# Minibinder design review: a cupin domain-containing protein from Actinomycetota

The binder covered a surface made mostly of β-strands on a cupin domain-containing protein from Actinomycetota, where aromatic and aliphatic side chains lay among a few acidic ones. The 71-residue starting design met it with two helices, two strands and their connecting loops. All structures and binding outcomes here were computed rather than measured.

Target: MGATLYELAPDAPETRMHMHFGAEEMFFVLSGRPLFRNQQGNEELAPGDFVFCPEGRAGLHTFSNPTEEPAQILAISAGSFPDVVAYPEHGYAWVATRDPDPELLARGGDPGIIARFEIPIE

Starting design: SERLQRIARRLQDIARRLLDGEFDDEEFDELEDAFDEMRRALERLAPRFVVKVRVEAPEIAVRPIQIFRRR

Folding the sequences together gives this model.
Amino acid sequence: MGATLYELAPDAPETRMHMHFGAEEMFFVLSGRPLFRNQQGNEELAPGDFVFCPEGRAGLHTFSNPTEEPAQILAISAGSFPDVVAYPEHGYAWVATRDPDPELLARGGDPGIIARFEIPIE
Amino acid sequence: SERLQRIARRLQDIARRLLDGEFDDEEFDELEDAFDEMRRALERLAPRFVVKVRVEAPEIAVRPIQIFRRR
């Protein structure tokens, strides 16, 4: 389980479009009018709106904020580590852990990422 | 629906406490229970991935904060 508070600046570009294979996500719009995009298209959200992103392609999504006001989004995630996070528009995926691996970090690796591999670009 | 609004408020309230620094396994267990309740409620409705539910926004400090359960 995890919770993250995102703040999108005015005119913030899209986050990397991604999907999880080890977690589900719920997003609550606290303020602003962020733009949600998935494979169905774009949808402007408003305070009080809620989005559910299941595991896999059905949960593929990105957020942007093409407005003059900041937006705040509360993300709640349910799943287990390790997780696989795929970025089809960028052609890669990561295997993520909750805690840093000290041996990977000592070798100059990224905390919490234990593997990266290529996937077809979409 | 009033049930979805109640579950959404519970989710946001628990997550707010965690983001305010209350890191214990009981709070994470409560969050997981509320999350599972919402997922089950959504499975009974039409399969929509965007649900517009009016819930009053909680008061949260304007700082990017990320919290996960440690094992």
């Amino acid at each position: 389980m995890g919770a993250t508070l995102y703040e999108l600046a005015p005119d913030a570009p899209e986050t990397r479009m991604h999907m999880h294979f080890g977690a589900e996500e719920m997003f609550f719009v606290l303020s602003g009018r962020p733009l949600f995009r998935n494979q169905q298209g774009n949808e402007e959200l408003a305070p009080g709106d809620f989005v559910f992103c299941p595991e896999g392609r059905a949960g593929l999504h990105t957020f942007s904020n093409p407005t003059e006001e900041p937006a705040q989004i509360l993300a709640i995630s349910a799943g287990s580590f390790p997780d696989v996070v795929a970025y089809p528009e960028h052609g890669y995926a990561w295997v993520a852990t909750r805690d840093p691996d000290p041996e990977l970090l000592a070798r100059g690796g990224d905390p919490g990422i234990i593997a990266r591999f290529e996937i077809p670009i979409e | 629906s009033e049930r979805l609004q109640r579950i959404a408020r519970r989710l946001q309230d628990i997550a707010r406490r965690l983001l305010d620094g209350e890191f214990d396994d009981e709070e994470f267990d409560e969050l997981e229970d509320a999350f599972d309740e919402m997922r089950r409620a959504l499975e009974r409705l039409a399969p929509r991935f965007v649900v517009k539910v009016r819930v009053e926004a909680p008061e949260i400090a304007v700082r990017p904060i990320q919290i996960f359960r440690r094992r």

Each variant was built from and compared with the reference, the best design so far. All edits were to the binder.

## 1. Glu32→His + Phe49→Tyr

With Glu32→His + Phe49→Tyr, computed binding went down, and the starting design remained the reference. In helix 2, Glu32 had rested against target Met1. Loop residue Phe49 had contacted target Pro54 and Ala58 and shared a backbone hydrogen bond with target Phe52. The variant could not be placed reliably, leaving the cause unresolved.

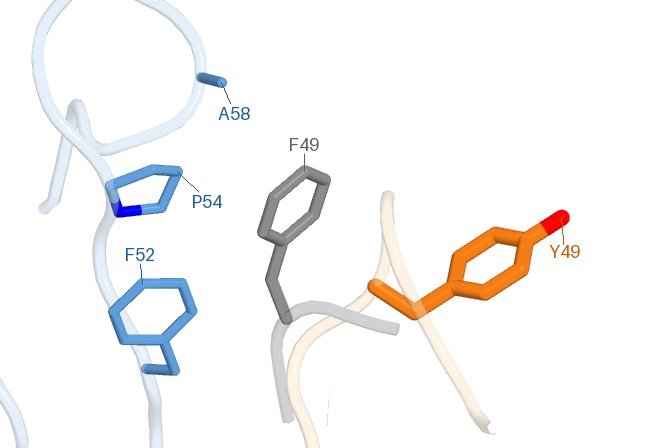
Phe49→Tyr near target Phe52, Pro54 and Ala58, with the old side chain gray, the new one orange and target residues blue. Only one of the repeated predictions is pictured each time, with dashes for its possible hydrogen bonds; the text follows the consensus of the predictions, so the two can differ.

## 2. Val53→Ile + Ala57→Pro

Val53→Ile + Ala57→Pro ranked better and became the reference. Both old side chains had only grazed the target. Now Ile53 in strand 1 lay against target Phe50, loop residue Pro57 met target Leu30, and binder Gln66 gained a hydrogen bond to target Thr4. Fuller nonpolar contact probably helped, though neither edit was tested alone.

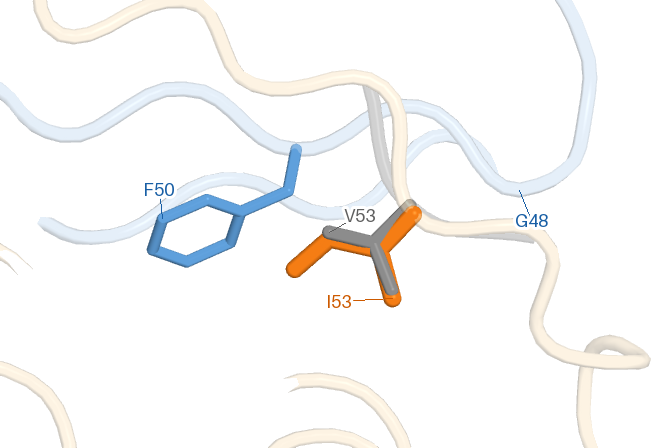
Val53→Ile beside target Gly48 and Phe50.

## 3. Phe68→Asp

Phe68→Asp left computed binding about level and was not adopted. The strand 2 phenylalanine had covered target Gly2, whereas aspartate made little contact, and binder Gln66 lost its bond to target Thr4. Neither interaction appeared essential.

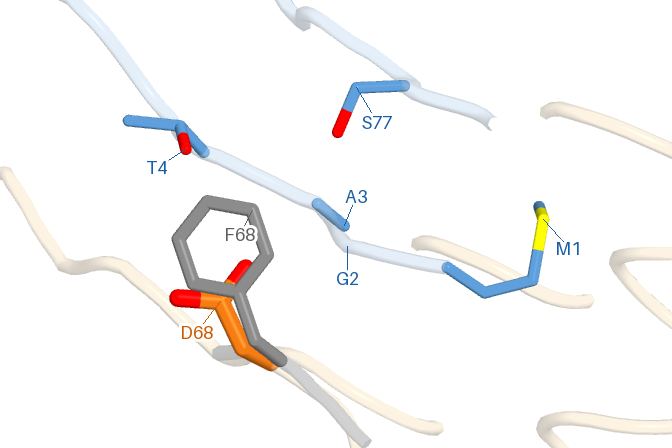
Phe68→Asp with target Met1, Gly2, Ala3 and Thr4.

## 4. Phe28→Val + Arg39→Asp + Arg69→Phe

The modelled interface deteriorated with Phe28→Val + Arg39→Asp + Arg69→Phe, so the reference stood. In helix 2, Val28 lost the contact with target Met1, and Asp39 replaced a salt bridge to target Glu24 with a nearby like charge. Phe69 kept its backbone bond to target Met1 and added contact with target Gly2 and Ala3. Repulsion and lost packing may have outweighed that gain.

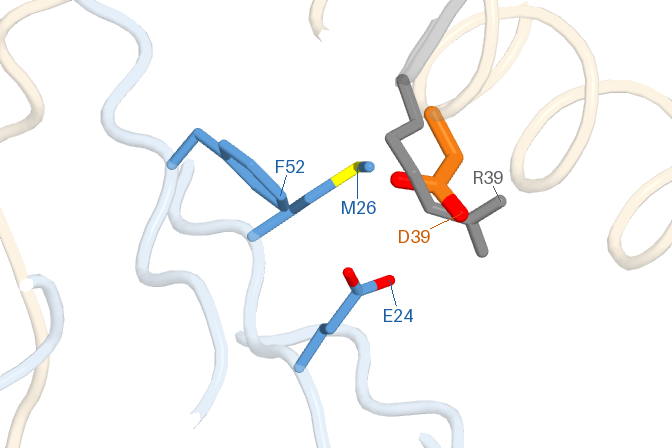
Arg39→Asp near target Glu24, Met26 and Phe52.

## 5. Val55→Thr

Val55→Thr ranked far worse and was set aside. The loop valine had only brushed target Gly48, and the variant had no dependable placement. Threonine is similar in size but more polar; the contacts did not explain so large a drop.

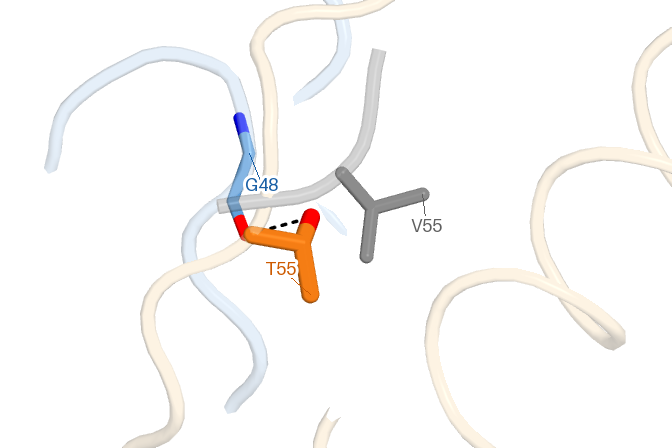
Val55→Thr beside target Gly48.

## 6. Val50→Pro + Ile65→Leu + Ile67→Val

Computed binding went up with Val50→Pro + Ile65→Leu + Ile67→Val, and all three were carried forward. Loop residue Val50 had contacted target Phe36, Glu43 and Val51; proline kept Phe36 and reached target Asn38, Cys53 and Gly59. Neighbouring binder Phe49 gained target Gln39 and Gln40.

Meanwhile, strand 2 positions 65 and 67 lost their backbone bonds to target Leu5 and Ala3, and binder Arg39 lost its salt bridge. A stiffer, better seated loop may have compensated, but proline's contribution was not isolated.

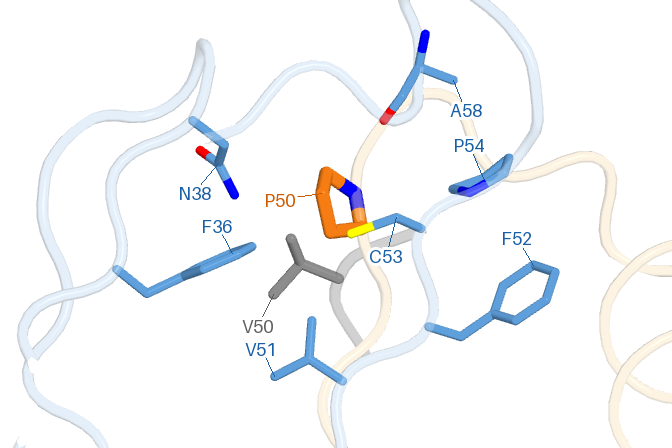
Val50→Pro among target Phe36, Asn38, Val51 and Cys53.

## 7. Arg39→Glu + Pro47→Asp

Arg39→Glu + Pro47→Asp sent computed binding sharply down, and both were dropped. Arg39 had lain against target Glu24, while loop residue Pro47 had skimmed target Pro54 and Ala58. No trustworthy complex emerged, although repulsion between binder Glu39 and target Glu24 was a plausible contributor.

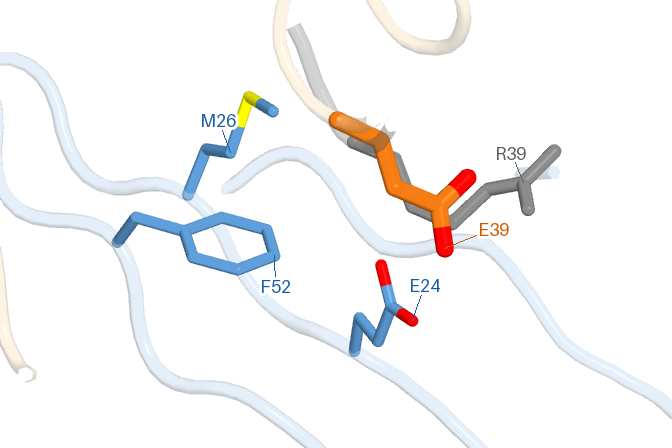
Arg39→Glu near target Glu24, Met26 and Phe52.

## 8. Ala15→Val + Val55→His + Arg70→Glu

Ala15→Val + Val55→His + Arg70→Glu ranked far worse, leaving the reference unchanged. By now Val55 sat against target Gly48 and shared a backbone bond with it, while Ala15 in helix 1 and Arg70 in the tail made only marginal contact. Bulkier histidine might have disturbed that bond, but the variant's position was too uncertain to tell.

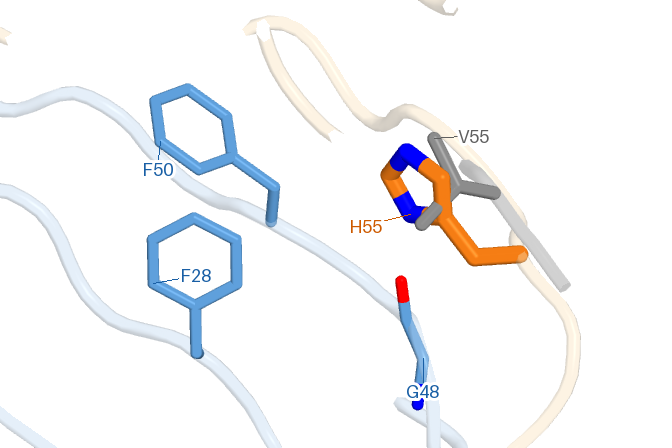
Val55→His with target Phe28, Gly48 and Phe50.

## 9. Leu31→Trp + Pro50→Met + Ala61→Thr

The modelled interface deteriorated severely under Leu31→Trp + Pro50→Met + Ala61→Thr, and none was kept. Leu31 in helix 2 had contacted target Met1 and Ile76, Pro50 had nestled by target Phe36, and loop residue Ala61 had hardly reached target Gln72. With no reliable complex, crowding by tryptophan and loosening of the loop remained conjectures.

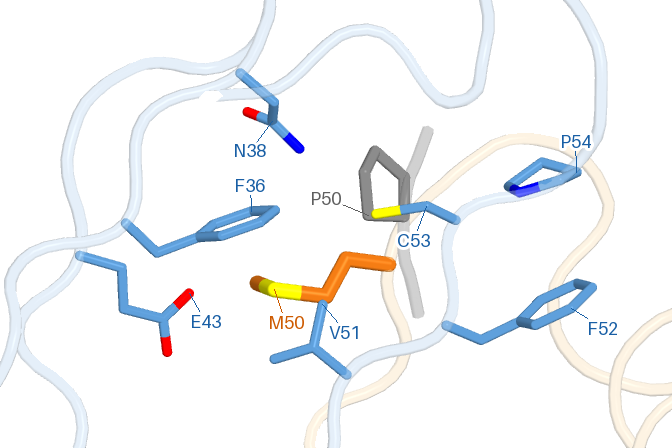
Pro50→Met among target Phe36, Asn38, Glu43 and Cys53.

## 10. Leu19→Gln + Leu31→Lys

After Leu19→Gln + Leu31→Lys, computed binding went down steeply, and the reference held. Leu19 in helix 1 had lightly touched target Leu5 and Leu30, and Leu31 had covered target Met1 and Ile76. Polar replacements probably suited these greasy surroundings poorly, though the variant could not be positioned with confidence.

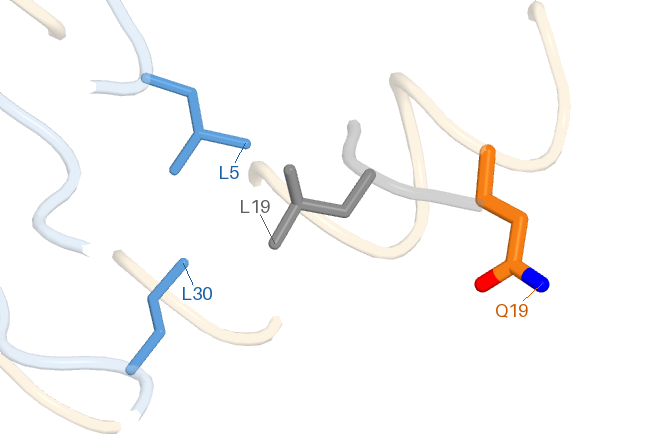
Leu19→Gln near target Leu5 and Leu30.

## 11. Arg39→Met + Pro58→Leu + Phe68→Asp

Arg39→Met + Pro58→Leu + Phe68→Asp improved the modelled interface and gave a new reference. Met39 retained contact with target Glu24 and added target Phe52 and Pro54. Loop residue Leu58 kept target Leu30 and traded target Pro47 for Phe28. Asp68 gave up packing and a backbone bond with target Ala3. Since that edit had earlier been neutral alone, the new nonpolar contacts seemed the likelier source of the gain.

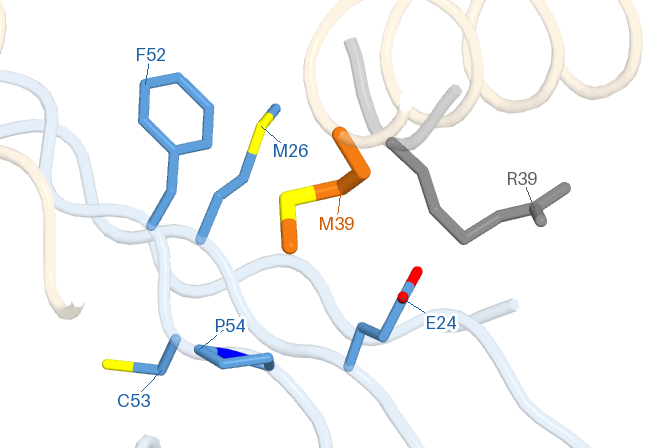
Arg39→Met with target Glu24, Met26, Phe52 and Pro54.

## 12. Leu18→Gln + Arg54→Lys + Leu58→Phe

Leu18→Gln + Arg54→Lys + Leu58→Phe ranked far worse and was discarded. Leu18 in helix 1 had contacted target Leu74, Arg54 in strand 1 had formed a salt bridge with target Asp49, and Leu58 had met target Phe28 and Leu30. No credible placement remained. Added polarity at 18, shorter reach at 54 or extra bulk at 58 could each have contributed.

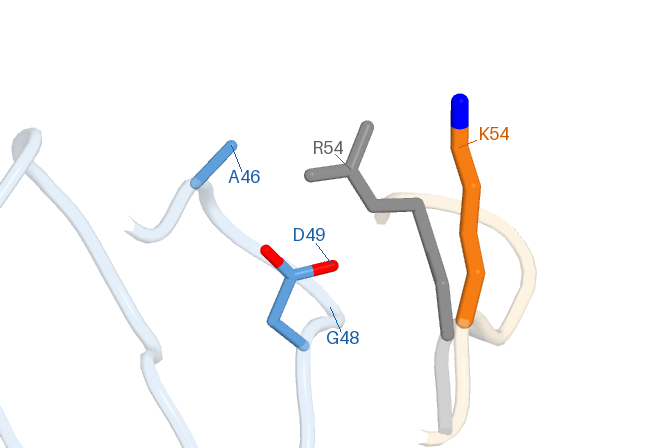
Arg54→Lys beside target Ala46, Gly48 and Asp49.

## 13. Val55→Thr

Val55→Thr, tried on the current reference, ranked better and was carried forward. Threonine kept valine's backbone bond to target Gly48 and its contact with target Phe50, lost target Phe28, and added a side-chain hydrogen bond to the Gly48 backbone. The same edit had ranked far worse in variant 5, when position 55 scarcely reached the target. The hydroxyl may have paid off only once the loop lay close to a partner.

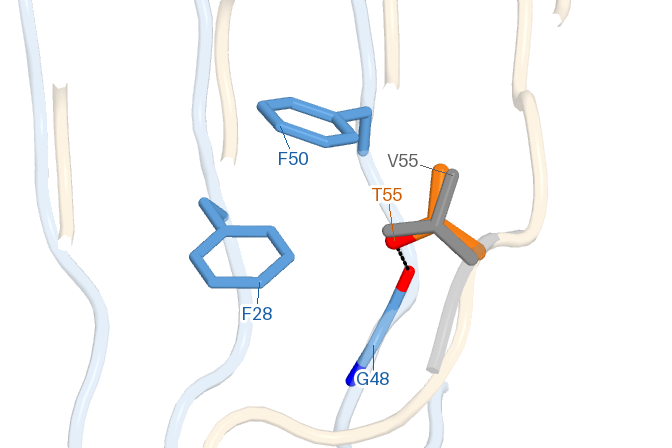
Val55→Thr with target Phe28, Gly48 and Phe50.

## 14. Met39→Lys + Leu65→Gln

With Met39→Lys + Leu65→Gln, computed binding went far down, and neither was retained. Lys39 formed a salt bridge with target Glu24 and still touched target Phe52, but lost target Pro54. Gln65 preserved the backbone bond to target Leu5. In helix 1, binder Ala8 and Leu11 shifted from target Phe50 toward target Phe28. The salt bridge apparently could not offset replacing two nonpolar side chains.

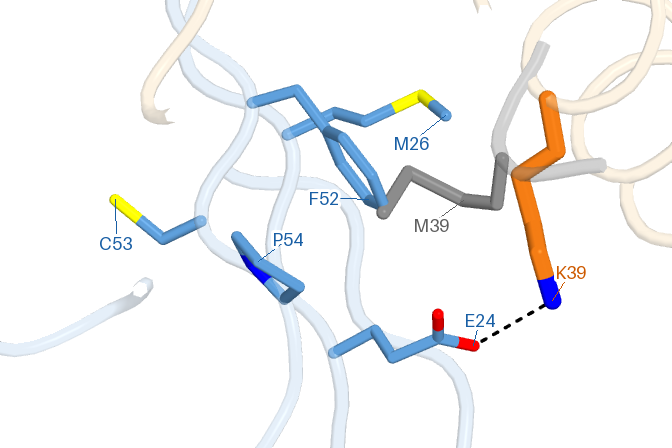
Met39→Lys near target Glu24, Phe52 and Pro54.

## 15. Phe35→His + Val67→Ile

Phe35→His + Val67→Ile made the modelled interface deteriorate greatly, so the reference stayed. Phe35 in helix 2 had spanned target Met1, Glu24, Glu25, Met26, Phe52 and Ala78. The smaller, more polar histidine held only Met1, Met26 and Ala78 of these. Ile67 kept the backbone bond to target Ala3, making position 35 the likelier, though unproven, cause.

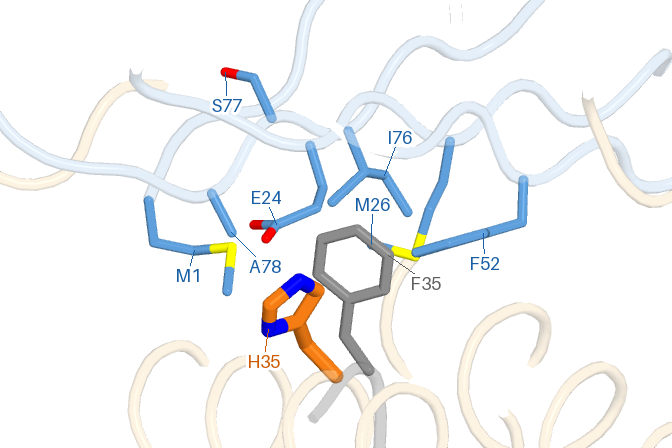
Phe35→His among target Met1, Glu24, Met26, Phe52 and Ala78.

## 16. Ala15→His + Arg54→Phe

Ala15→His + Arg54→Phe ranked far worse and was not kept. Ala15 had just reached target Leu74, and Arg54 had paired with target Asp49. Phenylalanine cannot make that salt bridge, and histidine may have crowded helix 1, but the complex was too uncertain to separate these effects.

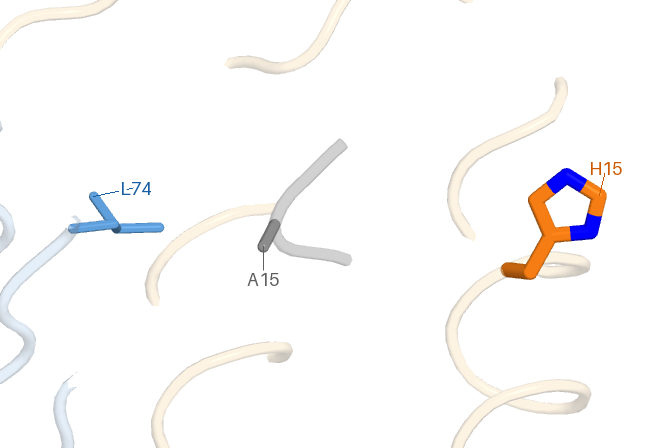
Ala15→His beside target Leu74.

## The final design and what the predictions favor

Variant 13 was the overall best, ranking far better than the start with a confidently predicted interface. It carried Arg39→Met + Val50→Pro + Val53→Ile + Val55→Thr + Ala57→Pro + Pro58→Leu + Ile65→Leu + Ile67→Val + Phe68→Asp.

Final design: SERLQRIARRLQDIARRLLDGEFDDEEFDELEDAFDEMMRALERLAPRFPVKIRTEPLEIAVRPLQVDRRR

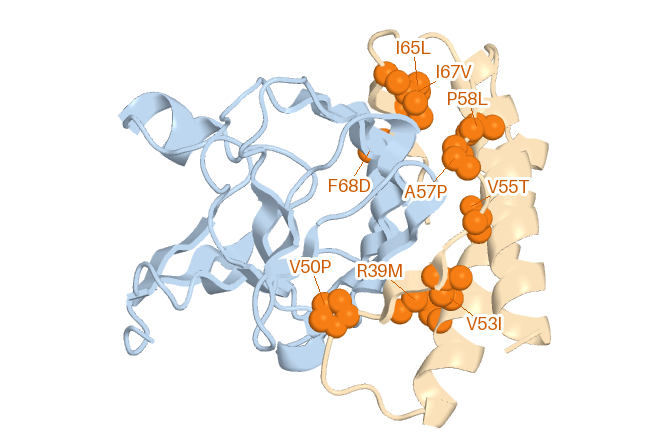
The final complex, with the target pale blue, the binder pale orange and side chains that differ from the start as orange spheres.

The predictions favored nonpolar helix faces combined with backbone pairing along two target segments. Binder Leu11, Leu19, Leu31, Phe35 and Met39 covered the patch around target Met1, Met26, Phe50, Phe52, Leu74 and Ile76. Binder positions 51, 53 and 55 paired with target Phe52, Phe50 and Gly48, and positions 65, 67 and 69 with target Leu5, Ala3 and Met1.

The favored binder side chains were phenylalanine at 35, methionine at 39, proline at 50 and 57, aliphatic residues at 31, 53 and 58, something small at 15, and arginine at 54 facing target Asp49. Threonine at 55 helped only where the loop already met target Gly48, and position 68 needed no aromatic ring. The predictions disfavored acids at 39, polar replacements for the interface leucines, and extra bulk at 15, 31, 55 or 58. Most of these preferences came from combined edits, so they remain inferences.